A nanobody against an Alba-like protein from Nitrososphaerota

The target is a DNA/RNA-binding protein with an Alba-like domain, from Nitrososphaerota.

Target sequence, possibly a single domain: MSYAMSALIQLTHSGEIIIKARGLSISRAVDVAEIVTKRLGNGAYDIKDIKIDTEKLGTGDEIRSVSTIDIVVAKK

Starting nanobody, numbered sequentially along the chain: QVQLQESGGGLVQPGGSLRLSCAASGTIKLSLVAGWYRQAPGKERELVASIFLGELTIYAESVEGRFTISRDNVKNTLYLQMNSLKPEDTAMYYCRDLITSSWGQGTQVTVSS

Folding the sequences together gives this model.
């Protein structure tokens, strides 16, 4: 709830924001993007782009891969 | 209530880097939902980066890829790493605890040759 309100405020000031998350937080990033564009933004904003990728965390023998998402939300 | 203190501002050349810090005083901890604002002369204060529970970050497009918000839960400190600074980034930078709505006093960042 407060995540979506903060994102909307930032979006109204900037016109465009990028929501970023890794791993288990990805579902939350998607939720925020959907709430802002479908519920709170009065139809004024769209999801413009979604980039998914893999990032390696750690070093040496303890490297692991984690999924990432970047969601671009901007004015229509 | 909670007092927030920003530090790390200064004068830097274009292309340079600065790291801003925000710490809460006393025994009260900065919440896990916090952000950085900036206010340039003659402009409204704008939210440039926010972090939620240490997992989710949101950036204004104008700073994405150049600024990184992070939090050290052990030190109870919020950071803003600012790279590839531009004259347009010149502003007073404030941290804010988004749960308690507390503000810091600000730290000046000036980017000029």

Every structure here is a computer model, and every effect on binding is predicted from those models rather than measured.

We begin with p.Leu56Val in the binder's CDR2, where leucine rests against the target's Tyr3 and Ala29. The edit is predicted to be neutral. Valine keeps Ala29 and trades Tyr3 for Arg28, so the shorter side chain seems to gain about what it loses. The starting design remains our baseline, the best design so far.

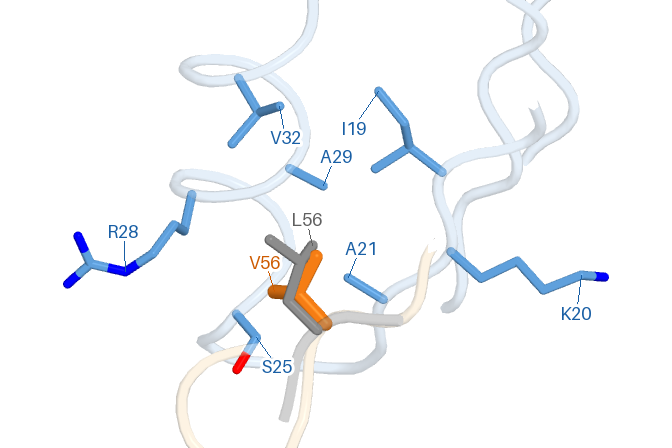
The edit p.Leu56Val beside target Arg28 and Ala29, with the old side chain in gray, the new one in orange and target residues in blue. Dashes in these pictures mark polar contacts in a single prediction; a bond that most other predictions lack is treated as absent in the text.

Now take the same leucine, between the target's Tyr3 and Ala29, and make it aromatic with p.Leu56Tyr. Computed binding goes down. The variant cannot be placed reliably on the target, so we have no contacts to read, but a long, rigid ring may be too much for this space.

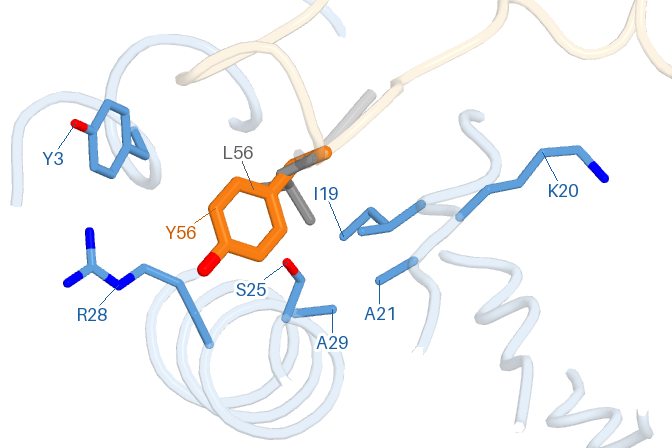
The edit p.Leu56Tyr with target Tyr3, Arg28 and Ala29.

Next door is p.Glu55Leu. The binder's glutamate only grazes the target's Lys20, Ala21 and Ser25. This edit is predicted to be deleterious, and no dependable binding arrangement emerges. Such light contacts hardly explain that, though a negative charge could be useful near the target's Lys20 and Arg28.

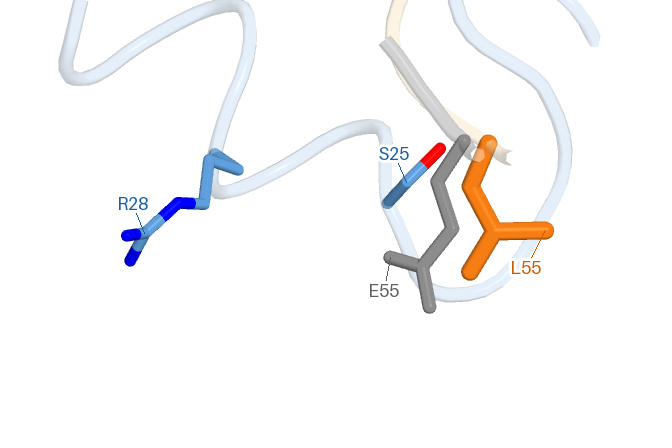
The edit p.Glu55Leu with target Ser25 and Arg28.

With p.Glu55Tyr, that same glutamate, brushing the target's Lys20, Ala21 and Ser25, becomes a ring with a polar tip. The calculation disfavors it, and the modelled complex is again uncertain. Tyrosine can form hydrogen bonds, but apparently cannot stand in for the carboxylate.

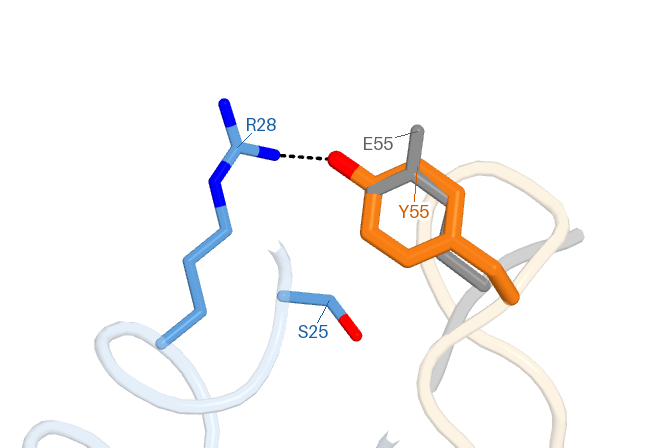
The edit p.Glu55Tyr with target Ser25 and Arg28.

Still in CDR2, p.Phe52Pro replaces a ring that lies against Tyr3 and Ser6 on a target helix. The change is predicted to be harmful. We get no trustworthy placement. Proline removes the aromatic surface and also restricts the backbone, which may keep the loop from taking a suitable shape.

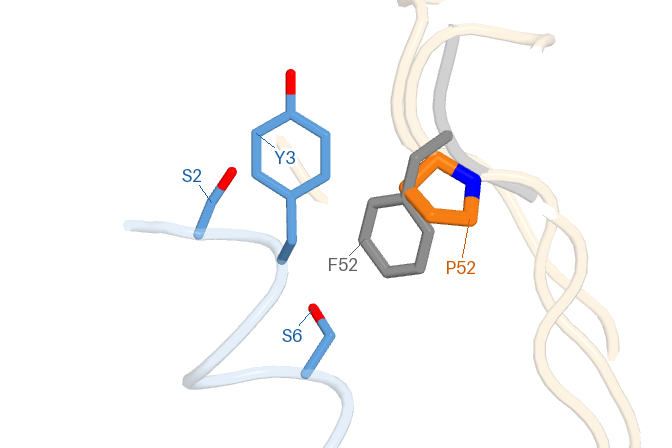
The edit p.Phe52Pro, laid onto the earlier design's pose, with target Ser2, Tyr3 and Ser6.

The binder's Ser50 makes a hydrogen bond to the target's Gln10, and p.Ser50Tyr puts a much larger residue there. This is predicted to be damaging, with the binder's position left unresolved. Both residues have a hydroxyl, but tyrosine holds it far from the backbone, probably overshooting Gln10 and crowding its neighbors.

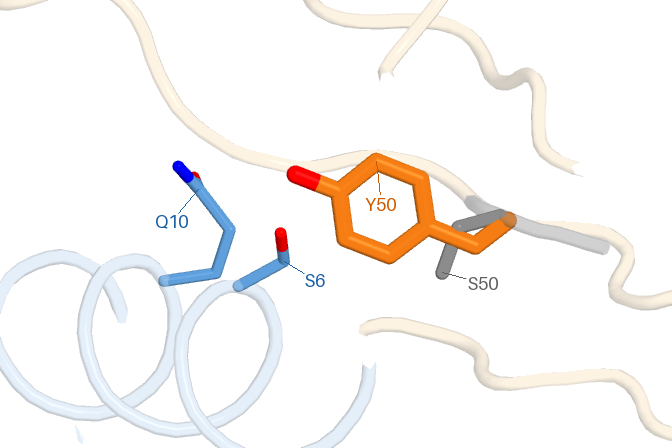
The edit p.Ser50Tyr with target Ser6 and Gln10.

We return to the binder's Glu55, lightly touching the target's Lys20, Ala21 and Ser25, and reverse its charge with p.Glu55Lys. Computed binding falls, and no convincing complex forms. Since leucine and tyrosine also do worse, repulsion cannot be the whole story. Losing the acid is the common thread, although the contacts do not establish why it matters.

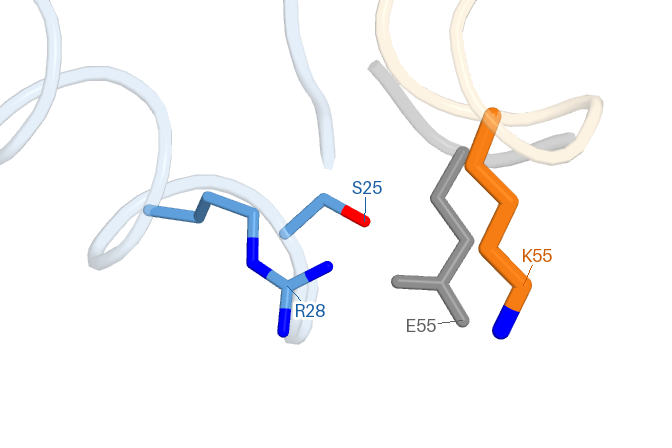
The edit p.Glu55Lys with target Ser25 and Arg28.

Consider p.Ile58Val. This CDR2 isoleucine nestles among the target's helical Ala7 and Gln10 and strand residues Ile17 and Ile19, and has a backbone hydrogen bond with Gln10. The edit is disfavored by the calculation. The model cannot settle on a placement. Valine is only one carbon smaller, which suggests that this largely hydrophobic pocket needs to be filled closely.

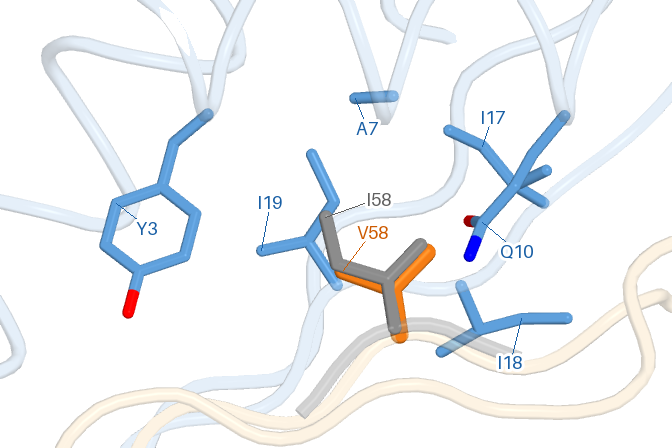
The edit p.Ile58Val with target Ala7, Gln10, Ile17 and Ile19.

The binder's next residue is the subject of p.Tyr59Leu. Tyrosine pairs its backbone with that of the target's Ile18 and leans on Lys20. The swap is predicted to be tolerated. Leucine keeps both interactions, so the ring looks dispensable: backbone pairing does not need it, and either side chain can cover the lysine's hydrocarbon stem. We keep tyrosine.

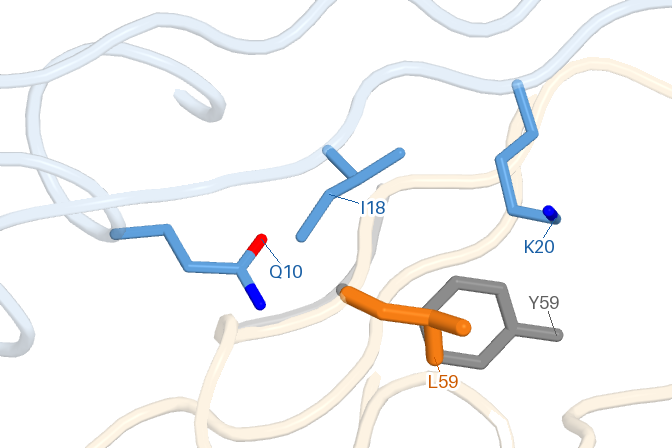
The edit p.Tyr59Leu with target Gln10, Ile18 and Lys20.

Over in CDR3, p.Leu98Phe changes a leucine that just skims the target's Ser6. It is predicted to be harmless, with no real gain. Phenylalanine makes the same faint contact, as we might expect at the rim of an interface. The baseline is still the starting design.

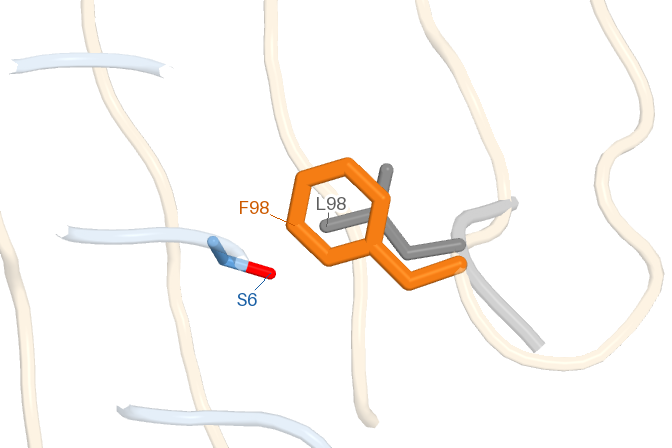
The edit p.Leu98Phe with target Ser6.

Back in CDR2, p.Leu53Pro alters a leucine that sits against the target's Tyr3. This edit is predicted to be strongly advantageous. Proline keeps the Tyr3 contact, and the binder's framework residue Leu47 gains a backbone hydrogen bond with the target's His13. Proline may hold the loop in a shape that seats the whole binder better. We carry Pro53 forward in the new baseline.

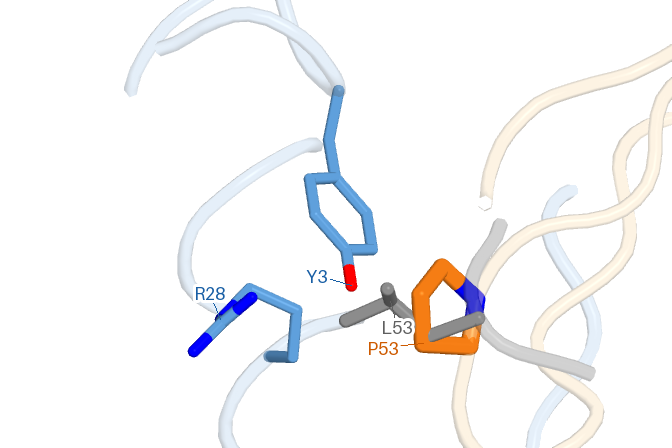
The edit p.Leu53Pro with target Tyr3 and Arg28.

On that background comes p.Phe52Leu, where the binder's ring touches the target's Tyr3 and Ser6. Computed binding drops sharply. Leucine retains Tyr3 but loses Ser6. Farther away, the binder's Glu46 leaves the target's His13, and binder Leu47 loses its backbone hydrogen bonds with Gln10 and His13. A differently shaped side chain here seems to disturb how the framework meets the helix.

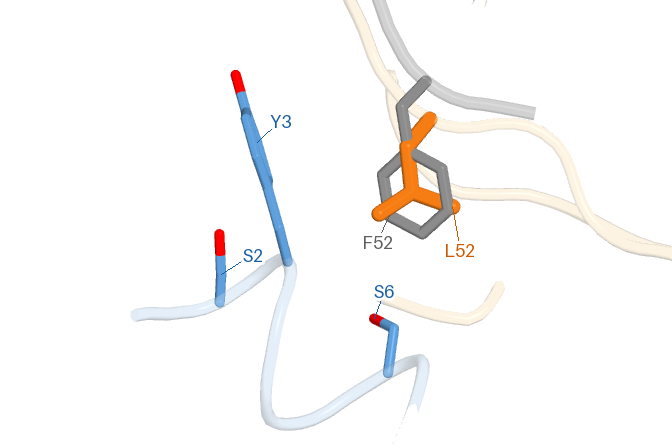
The edit p.Phe52Leu with target Ser2, Tyr3 and Ser6.

In CDR1, p.Val33Leu enlarges a residue that has no consistent contact with the target. The effect is predicted to be neutral. Leucine just reaches the target's Ser2, while the binder's Glu46 loses contact with His13. Neither change appears to count for much, and valine stays.

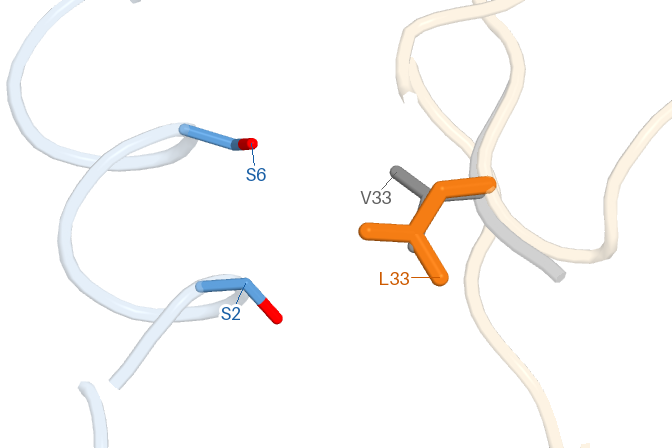
The edit p.Val33Leu with target Ser2 and Ser6.

We now revisit p.Leu56Val with Pro53 present. In this baseline, the binder's leucine touches the target's Tyr3, Ile19, Arg28 and Ala29. This time the edit is predicted to be beneficial. Valine keeps Arg28 and Ala29, and the binder shifts. Its Phe52 now meets the target's Met1 and Met5, while its Leu47 moves onto Leu8, giving up Gln10 and His13. The smaller residue may permit this new hydrophobic packing, so an edit's value can depend on its neighbors. Val56 joins Pro53 in the baseline.

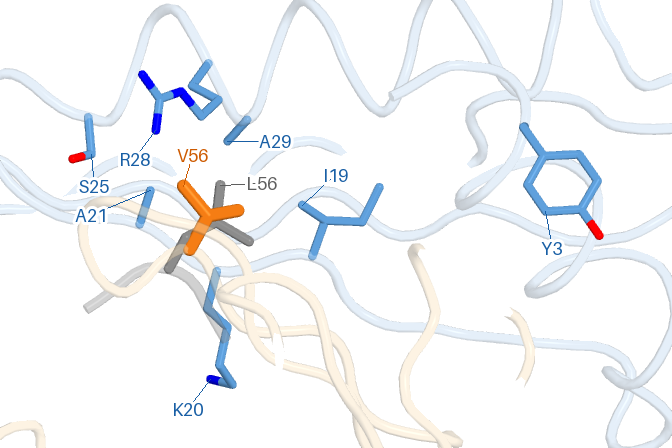
The edit p.Leu56Val with target Tyr3, Ile19, Arg28 and Ala29.

We also repeat p.Val33Leu, now that the binder's valine lies against the target's Met1 and Ala4. It is predicted to be severely damaging. Leucine meets Tyr3 instead, and the binder moves again. Its Leu47 and Ser50 return to the target's Gln10 and its Phe52 to Tyr3, but the contacts with Leu8, Met1 and Met5 disappear. Extra bulk that made little difference outside the interface probably no longer fits once this position is engaged.

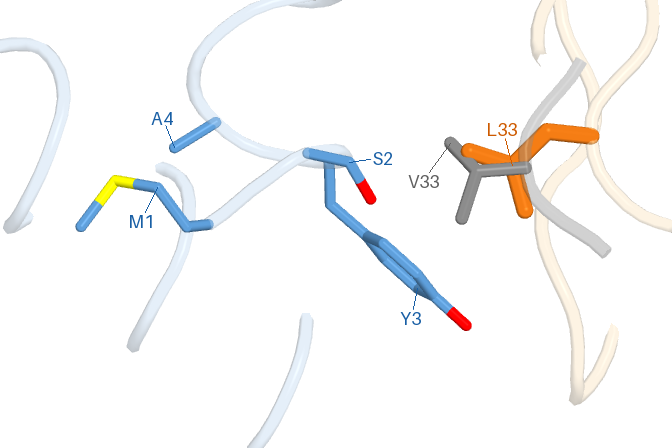
The edit p.Val33Leu with target Met1, Tyr3 and Ala4.

With p.Val56Thr, we exchange a methyl for a hydroxyl on the binder residue that touches the target's Arg28 and Ala29. The calculation strongly disfavors this variant and finds no reliable arrangement for it. Threonine and valine have nearly the same shape, so polarity is the likely problem. Together with the leucine and tyrosine results, this points to a site suited to compact, nonpolar side chains.

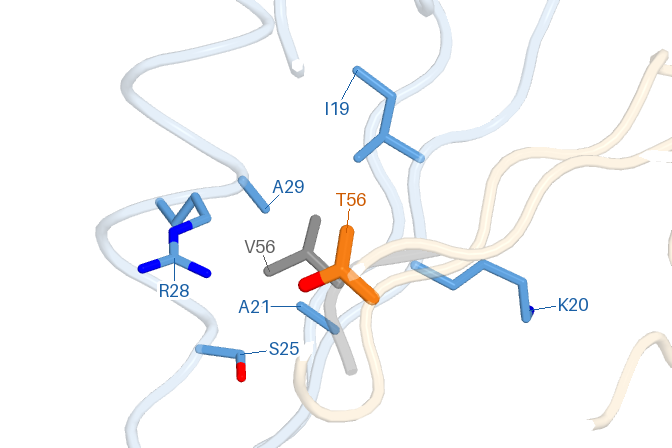
The edit p.Val56Thr with target Ile19, Arg28 and Ala29.

The binder's Gly54 has a backbone hydrogen bond with the target's Ser25, and p.Gly54Arg gives it a long, positive side chain. That is predicted to be very harmful, and the binder's placement becomes doubtful. The loop may need a backbone shape that glycine adopts easily, or arginine may crowd the helix and repel the target's Arg28. This variant cannot separate those explanations.

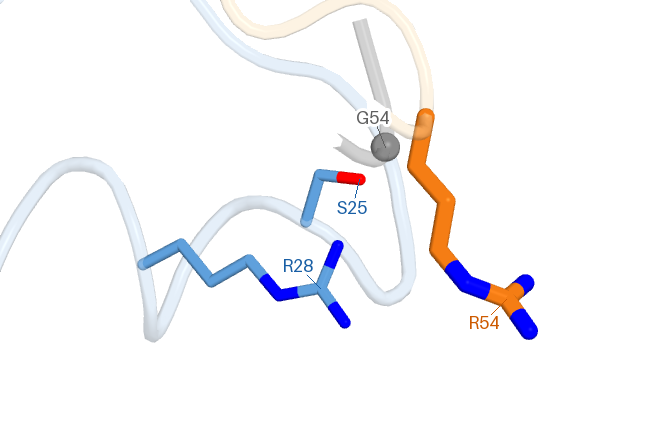
The edit p.Gly54Arg with target Ser25 and Arg28.

Now p.Phe52Gly removes the binder side chain that currently lies against the target's Met1 and Met5. Computed binding goes up. Glycine makes a backbone hydrogen bond with the target's Tyr3, and the binder shifts. Its Val33 gains Tyr3, its Leu47 leaves Leu8 for Gln10, and its Val48 forms a backbone hydrogen bond with Gln10, while Pro53 loses one with Arg28. Glycine plausibly offers room and backbone freedom that neither proline nor leucine could, though those were tried on earlier baselines. Gly52 is carried forward.

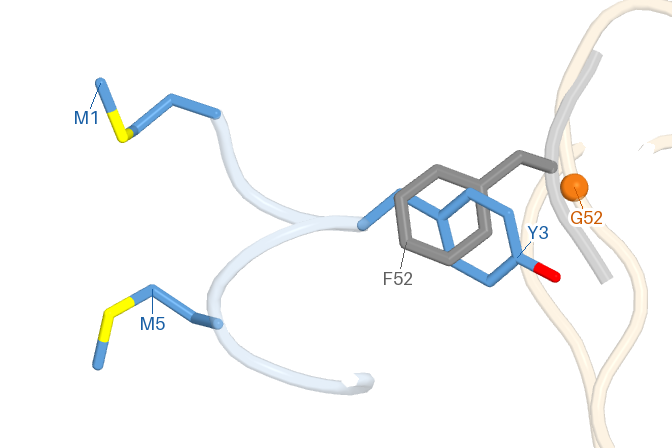
The edit p.Phe52Gly with target Met1, Tyr3 and Met5.

That gives us the best design overall, combining p.Phe52Gly, p.Leu53Pro and p.Leu56Val. Its interface is modelled with confidence, and its predicted binding is far better than that of the starting nanobody.

Final sequence: QVQLQESGGGLVQPGGSLRLSCAASGTIKLSLVAGWYRQAPGKERELVASIGPGEVTIYAESVEGRFTISRDNVKNTLYLQMNSLKPEDTAMYYCRDLITSSWGQGTQVTVSS

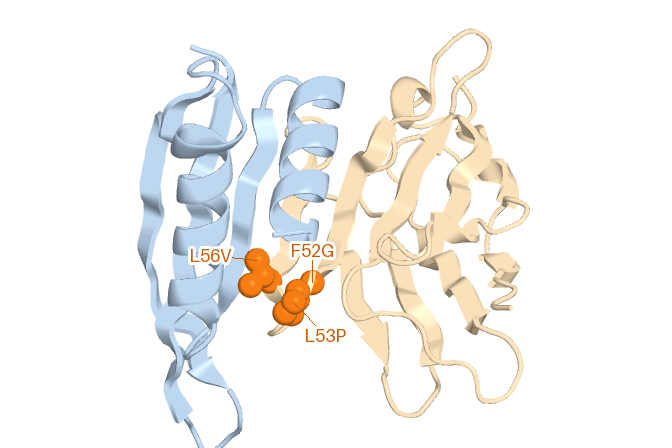
The whole final complex, with the target in pale blue, the binder in pale orange and the side chains that differ from the start as orange spheres.

So what does this target want? The predictions favor a binder that uses CDR2 and the adjoining framework to hold a strand edge and the helices beside it. Binder Thr57, Tyr59 and Glu61 pair their backbones with target Lys20, Ile18 and Glu16, and binder Glu64 forms a salt bridge with Lys20. At position 59, leucine serves about as well as tyrosine. Binder Glu61 and Glu64 also lie near the target's acidic Glu16 and Asp70, a possible cost that remains untested.

Between strand and helix, the predictions favor isoleucine at binder position 58, filling the space by target Ala7, Ile17 and Ile19. The target's Gln10 is met by the small, polar Ser50 and the backbones of Leu47, Val48 and Ile58, while binder Glu46 and Leu47 reach His13. Around the target's Tyr3, the favored combination is valine at binder position 33, glycine at 52, proline at 53 and a compact, nonpolar valine at 56, which also meets Arg28 and Ala29. Near the target's Ser25, the binder's Gly54 and Glu55 are best retained.

The calculations argue against tyrosine at binder positions 50 and 56, threonine at 56, arginine at 54, proline or leucine at 52, shortening Ile58, removing the acid at 55, and enlarging Val33 once it touches the target. Because small edits can reseat this binder, each preference is safest with the neighbors it was modelled alongside.